The target is the bacterial small ribosomal subunit protein bS6. Its site is a face of beta strands with adjoining loops, where nonpolar and aromatic side chains lie among charged ones.

Target sequence: MRTYETVVILHPDLIGDELTAQIDKLKGYLEGEQAEILNIDNWGSRKLAYLVRKQPRGTFVLYIYQAPAAAIAEFERRLRIEDSVLKFQTVQLEKGYQAPAEPVAEESEEETASPVAETETAEGEATA

The starting design is a helical minibinder of 64 residues: SGEEEREIMRGFRRVVQLAENMGMSEELIEEYLERMGFSPNKIRRIMRKFRAYMEYKRRLEAQQ

Folding the sequences together gives this model.
Amino acid sequence: MRTYETVVILHPDLIGDELTAQIDKLKGYLEGEQAEILNIDNWGSRKLAYLVRKQPRGTFVLYIYQAPAAAIAEFERRLRIEDSVLKFQTVQLEKGYQAPAEPVAEESEEETASPVAETETAEGEATA
Amino acid sequence: SGEEEREIMRGFRRVVQLAENMGMSEELIEEYLERMGFSPNKIRRIMRKFRAYMEYKRRLEAQQ
Repeated sequence: MRTYETVVILHPDLIGDELTAQIDKLKGYLEGEQAEILNIDNWGSRKLAYLVRKQPRGTFVLYIYQAPAAAIAEFERRLRIEDSVLKFQTVQLEKGYQAPAEPVAEESEEETASPVAETETAEGEATA
Repeated sequence: SGEEEREIMRGFRRVVQLAENMGMSEELIEEYLERMGFSPNKIRRIMRKFRAYMEYKRRLEAQQ
């Protein structure tokens, strides 16, 4: 079992309940392949840096899950036949994944007051 | 530190991949790094490398 991230771009016309249903459908594909879902992150409709299948926007949904390597081929096969999926890419997360403290169905603002990293030399600033 | 530099390079490679293969804008890439747990300082360092890479690519194309 390894940790993977699949980034999916859904057609921008898919909104509301239809979007939720498609997100759940793809989740079901992963669960059917013995995947354990760690997080699903719906980022909403976003402008693309270039056209993808003639669309200037797409809805980005990130699936982070643990699964056997064999599950990836079947999941991606199903993604290829989904009409609403404009593009997708899977990568393995080599260092694993730490789920957010509160993965949410509701919209909570997860802004932690993280301290700056360090105090040593980095005090100045990193140069651009 | 060597470990921090490896993390920065790993983040850099991933964001180049997201930009080139998934069409993510620079703004979305910064949000991705935030969601993946990178500190603001690491995000700045990654984005600096990313912008330099994009400039290098642009120059290569201008030489063609």

Nothing here is measured in a lab: both the structures and the effect of each edit are computed predictions.

At the start, the loop between the binder's first two helices lies across the target's strands and reaches target A49 and Y50, while helix 2 runs past target W43. Each mutant carries one edit and is compared with the working design, the best one so far.

Binder S25, in the loop, only grazes target K47 and A49. What does S to F at position 25 do?

Prediction: The modelled interaction gets weaker, and serine stays. The ring rests against target K47, L48 and A49, but binder E31 loses contact with target W43. Fitting in so much bulk may disturb the neighboring helix.

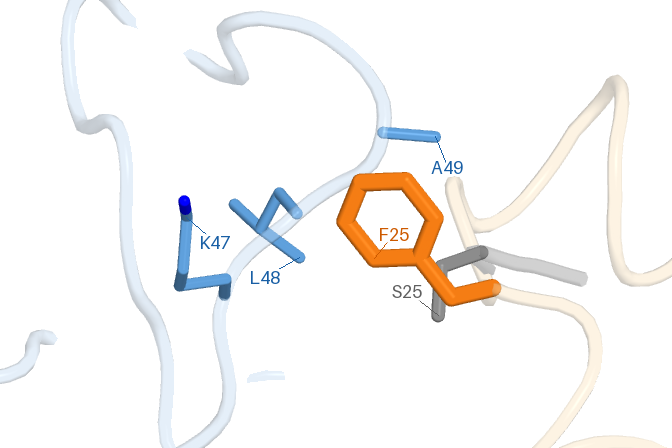
S to F at position 25, with the old side chain gray, the new one orange, and target K47, L48 and A49 blue. Throughout, dashed lines are the polar contacts of just the one model drawn; a bond that most other predictions lack is treated as absent in the text.

On helix 3, binder R44 makes no lasting contact with the target. What follows from R to M at position 44?

Prediction: The predicted effect is neutral, and the edit is dropped. Methionine finds no lasting partner either, which probably explains the indifference. Binder R10 loses its contact with target K95 at no evident cost.

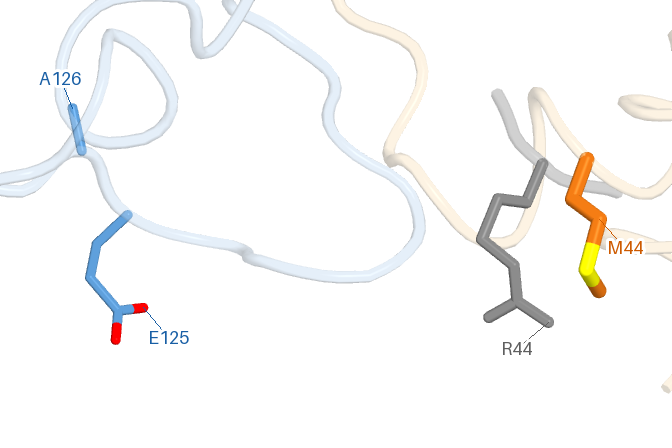
R to M at position 44, with target E125 and A126.

Binder Y32, on helix 2, hydrogen bonds to target E5 and lies against E5, W43 and L62. How does Y to W at position 32 fare?

Prediction: The edit is predicted to destabilize the complex, so tyrosine remains. Tryptophan keeps the hydrogen bond and still meets target E5 and W43, but it loses L62, and binder R10 leaves target K95. The larger ring seems to fit this spot less well.

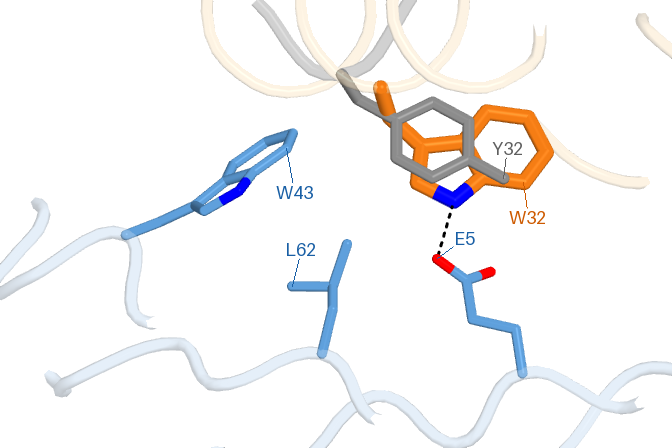
Y to W at position 32, beside target E5, W43 and L62.

At the end of helix 1, binder N21 makes a backbone hydrogen bond with target K87. What comes of N to D at position 21?

Prediction: The modelled interaction gets stronger, and this mutant becomes the working design. Aspartate keeps the backbone bond and adds a hydrogen bond to target Q89, plausibly because a carboxylate is a good acceptor for the glutamine amide. Binder R10 also trades its contact with target K95 for a salt bridge to E94, which may contribute.

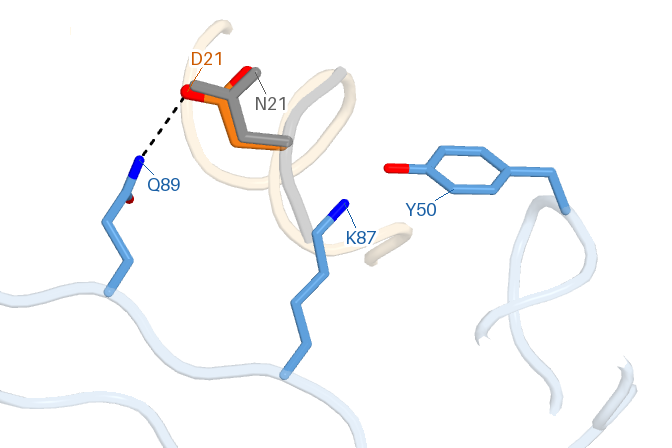
N to D at position 21, with target Y50, K87 and Q89.

Binder M36, on helix 2, leans on target Y97. What happens with M to Q at position 36?

Prediction: Predicted stability is about the same, and methionine is retained. The binder shifts, glutamine merely brushes target E5, and the salt bridge from binder R10 to target E94 is gone. Neither that bridge nor the methionine's contact appears essential.

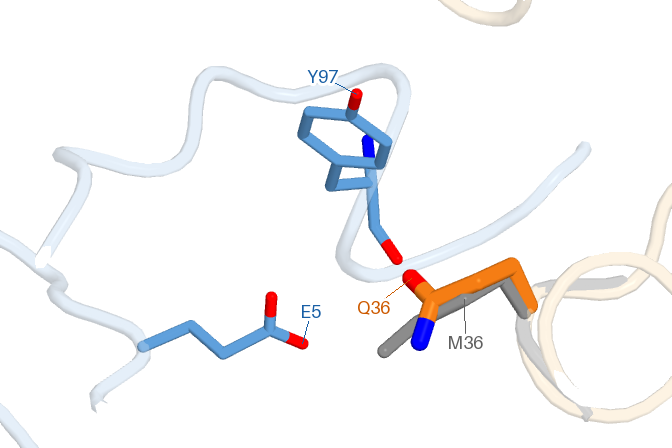
M to Q at position 36, with target E5 and Y97 and the old binder overlaid on the new pose.

Binder R35, on helix 2, forms a salt bridge with target D41 and lies against both D41 and W43. What is the effect of R to Q at position 35?

Prediction: The modelled interaction holds level, so the working design keeps arginine. Glutamine still meets target W43 and hydrogen bonds to D41 and Y97, while binder Y32 loses target L62. The new hydrogen bonds may roughly repay the losses.

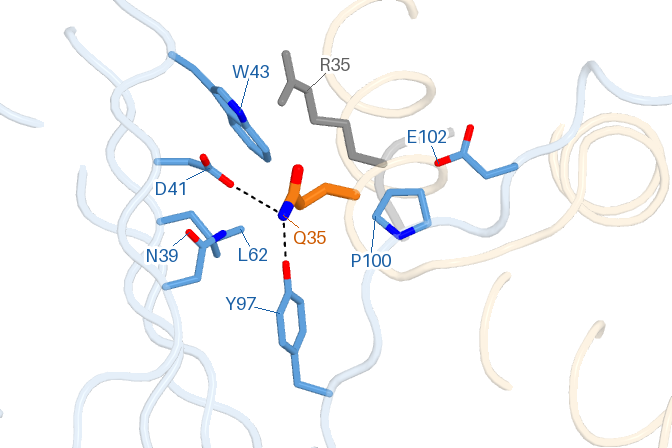
R to Q at position 35, among target residues including D41, W43, L62 and Y97.

In the loop, binder G23 hydrogen bonds through its backbone to target Y50 and to the backbone of target A49. How does G to A at position 23 turn out?

Prediction: It is predicted to stabilize the complex and is carried forward with D21. The pose adjusts, and alanine nestles against target L48 and Y50 while keeping the bond to A49. Its methyl group probably adds enough nonpolar contact to outweigh the costs: the backbone bond to Y50 lapses, binder R10 loses its bridge to target E94, and binder R35 nears the similarly charged target R46.

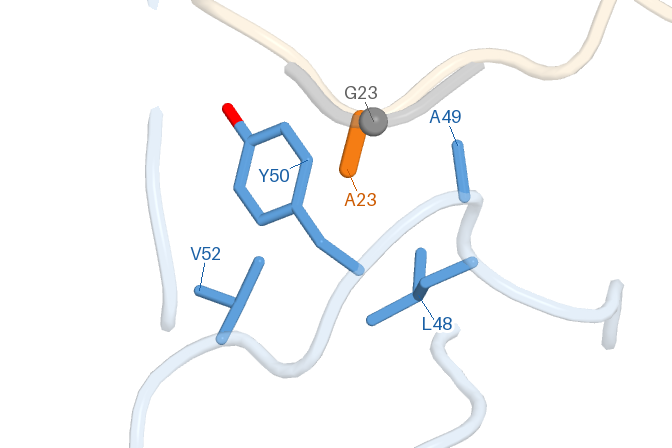
G to A at position 23, with target L48, A49, Y50 and V52 and the old binder overlaid on the new pose.

Binder A23 now touches target L48 and Y50 and pairs with the backbone of A49. What does A to L at position 23 bring?

Prediction: The predicted effect is strongly negative, and alanine stays. Leucine keeps the A49 bond and the Y50 contact but loses L48. The binder moves, and its E20 and D21 both lose their backbone bonds to target Y50. There appears to be room for a methyl group, whereas a longer, branched side chain pushes the end of helix 1 out of place.

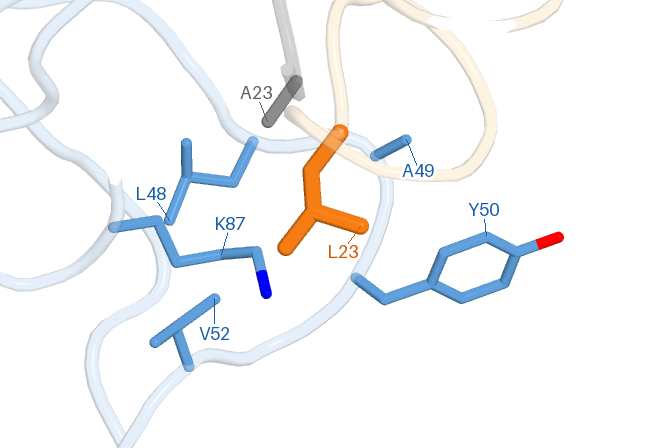
A to L at position 23, with target L48, A49, Y50, V52 and K87.

Binder N41 sits on helix 3 without a regular partner on the target. What results from N to H at position 41?

Prediction: The modelled interaction is essentially unchanged, and the edit is set aside. Histidine also lacks a regular partner. The pose changes and binder R10 regains its salt bridge to target E94, suggesting again that this bridge alone matters little.

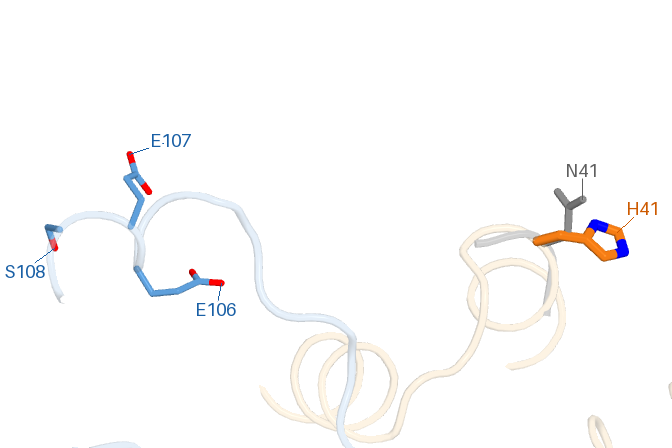
N to H at position 41, with target E106, E107 and S108.

Binder I29, on helix 2, has no persistent contact with the target. How does the complex respond to I to V at position 29?

Prediction: The predicted effect is positive, and V29 joins D21 and A23 in the working design. Valine makes no persistent contact either, so its own contacts do not explain the gain. The binder resettles and its A23 gains a backbone hydrogen bond to target Y50; perhaps the smaller side chain lets the loop seat better.

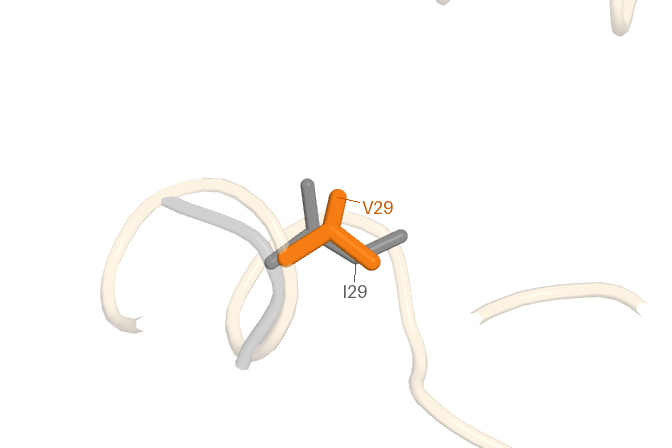
I to V at position 29, with the old binder overlaid on the new pose and no target residue near enough to draw.

Binder Y32 still hydrogen bonds to target E5 and touches E5, W43 and L62. What does Y to N at position 32 do?

Prediction: This mutant has a weaker modelled interaction and is discarded. Asparagine keeps only the W43 contact. In the altered pose, binder R35 swaps its salt bridge from target D41 to E5, meets L62 and leaves R46, while binder A23 loses its bond to target Y50. With both a larger and a smaller replacement faring worse, tyrosine's reach and shape seem well matched to the site.

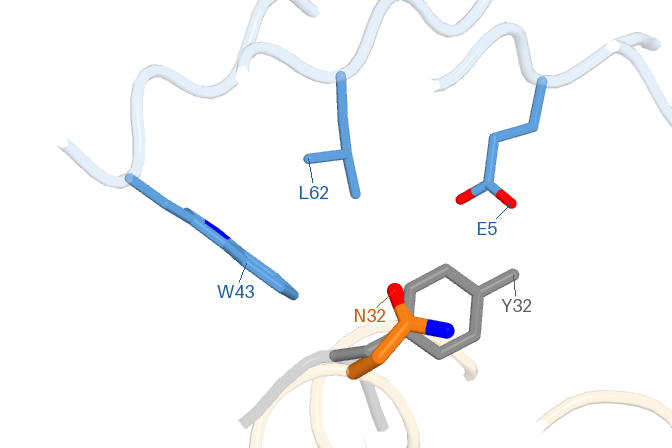
Y to N at position 32, beside target E5, W43 and L62.

From the loop, binder M24 rests against target W43 and F60. What follows from M to H at position 24?

Prediction: The edit is predicted to destabilize the complex severely, and methionine remains. No reliable pose emerges, so the new contacts are unknown. A flexible, nonpolar chain presumably suits this aromatic patch much better than a rigid, polar ring.

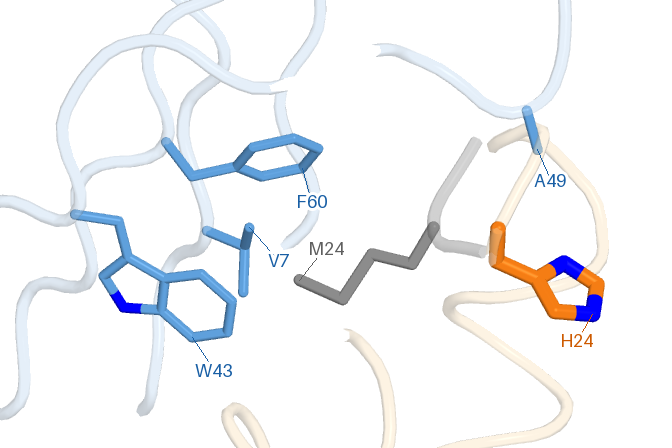
M to H at position 24, with the mutant overlaid on the earlier pose near target V7, W43, A49 and F60.

Binder D21 now has backbone hydrogen bonds with target Y50 and K87, plus its bond to Q89. What happens with D to N at position 21?

Prediction: There is no clear predicted effect, and aspartate stays. The binder shifts, and asparagine keeps the backbone bonds but loses Q89. Since the opposite edit helps in the starting design, aspartate's advantage seems to depend on context, perhaps fading once A23 and V29 are present.

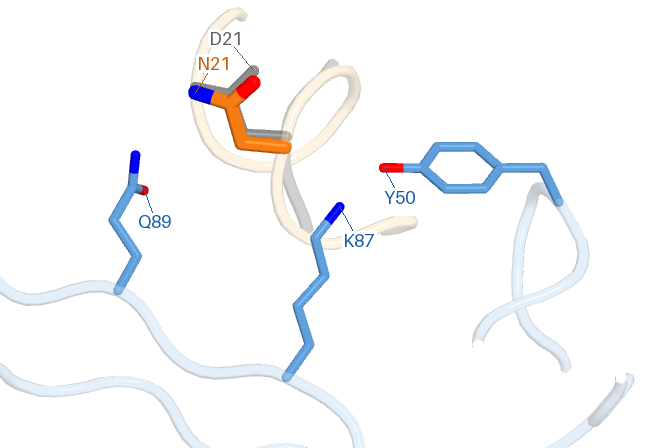
D to N at position 21, with target Y50, K87 and Q89.

Within helix 1, binder R10 currently forms a salt bridge with target E94 and lies against target K95 despite their like charges. How does R to P at position 10 fare?

Prediction: The modelled interaction gets much weaker, so arginine is kept. Proline scarcely reaches target E94, and the binder repositions. Its L18 meets target Q89, but its R14 loses a salt bridge to target E5 and a hydrogen bond to Q89, and its A23 loses the bond to target Y50. Other mutants shed R10's contacts harmlessly, so the likelier cause is helix distortion by proline, which has no backbone amide hydrogen to donate.

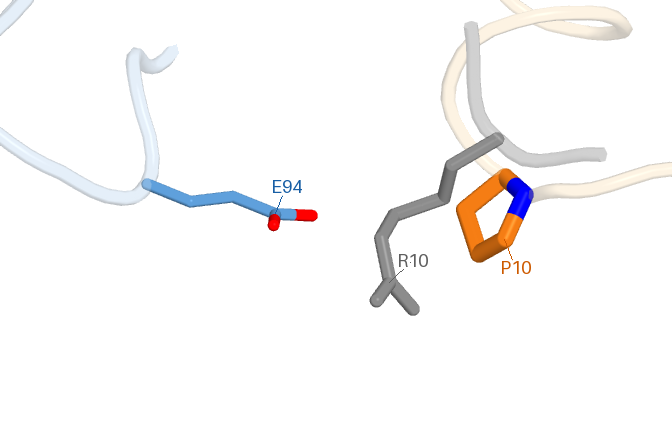
R to P at position 10, with target E94 and the old binder overlaid on the new pose.

Binder N41 on helix 3 still has no lasting target contact. With V29 in place, what comes of N to H at position 41?

Prediction: Predicted stability again hardly moves, and asparagine remains. No contacts are gained or lost, consistent with a position outside the interface.

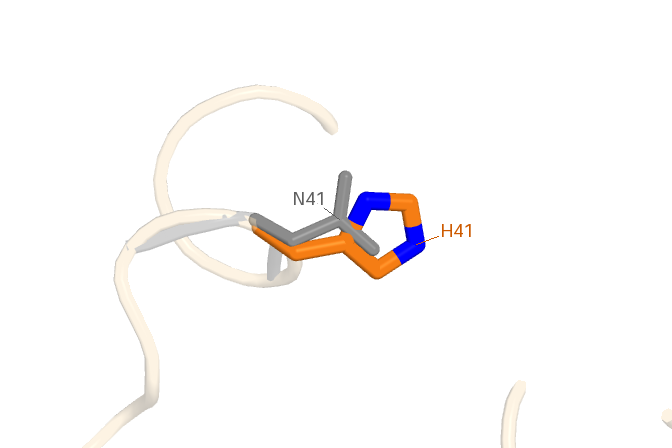
N to H at position 41, with the old binder overlaid on the new pose and no target residue close enough to show.

Binder L28, on helix 2, fits against target W43, R46 and F60. What is the effect of L to V at position 28?

Prediction: The modelled interaction is about as strong as before, and leucine is retained. The shorter valine keeps W43 and R46 but no longer reaches F60. That loss may be tolerable because binder M24 also covers target F60.

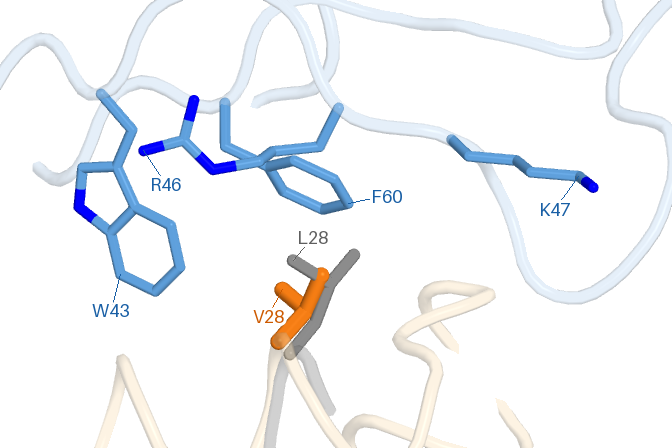
L to V at position 28, with target W43, R46, K47 and F60.

The best design overall combines N to D at position 21, G to A at position 23 and I to V at position 29. Its modelled interaction is far stronger than that of the starting design, and its interface is predicted with confidence.

Final sequence: SGEEEREIMRGFRRVVQLAEDMAMSEELVEEYLERMGFSPNKIRRIMRKFRAYMEYKRRLEAQQ

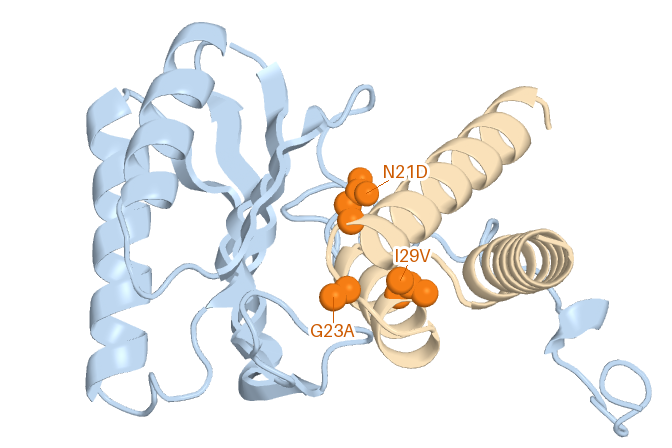
The whole final complex, with the target pale blue, the binder pale orange and the side chains that differ from the start as orange spheres.

Against bS6, the predictions favor a closely fitted binder loop. Position 23 does best with alanine, small enough to touch target L48 and Y50 while leaving the nearby backbone hydrogen bonds intact. Position 24 favors flexible, nonpolar methionine against target W43 and F60. Binder M22, never varied, covers the strands around target V7, I9 and F88. Aspartate at position 21 adds a bond to target Q89, though asparagine serves about equally in the final setting.

On helix 2, the predictions favor tyrosine at position 32, spanning target E5, W43 and L62, and valine at position 29, which appears to act indirectly. Position 28 accepts leucine or valine, and positions 35 and 36 each tolerate glutamine. An intact helix 1 presents binder R10 and R14 to target E94 and E5, while the edits on helix 3 make little difference. The changes predicted to be worth avoiding are bulky side chains at positions 23 and 25, histidine at 24, tryptophan or asparagine at 32, and proline at 10.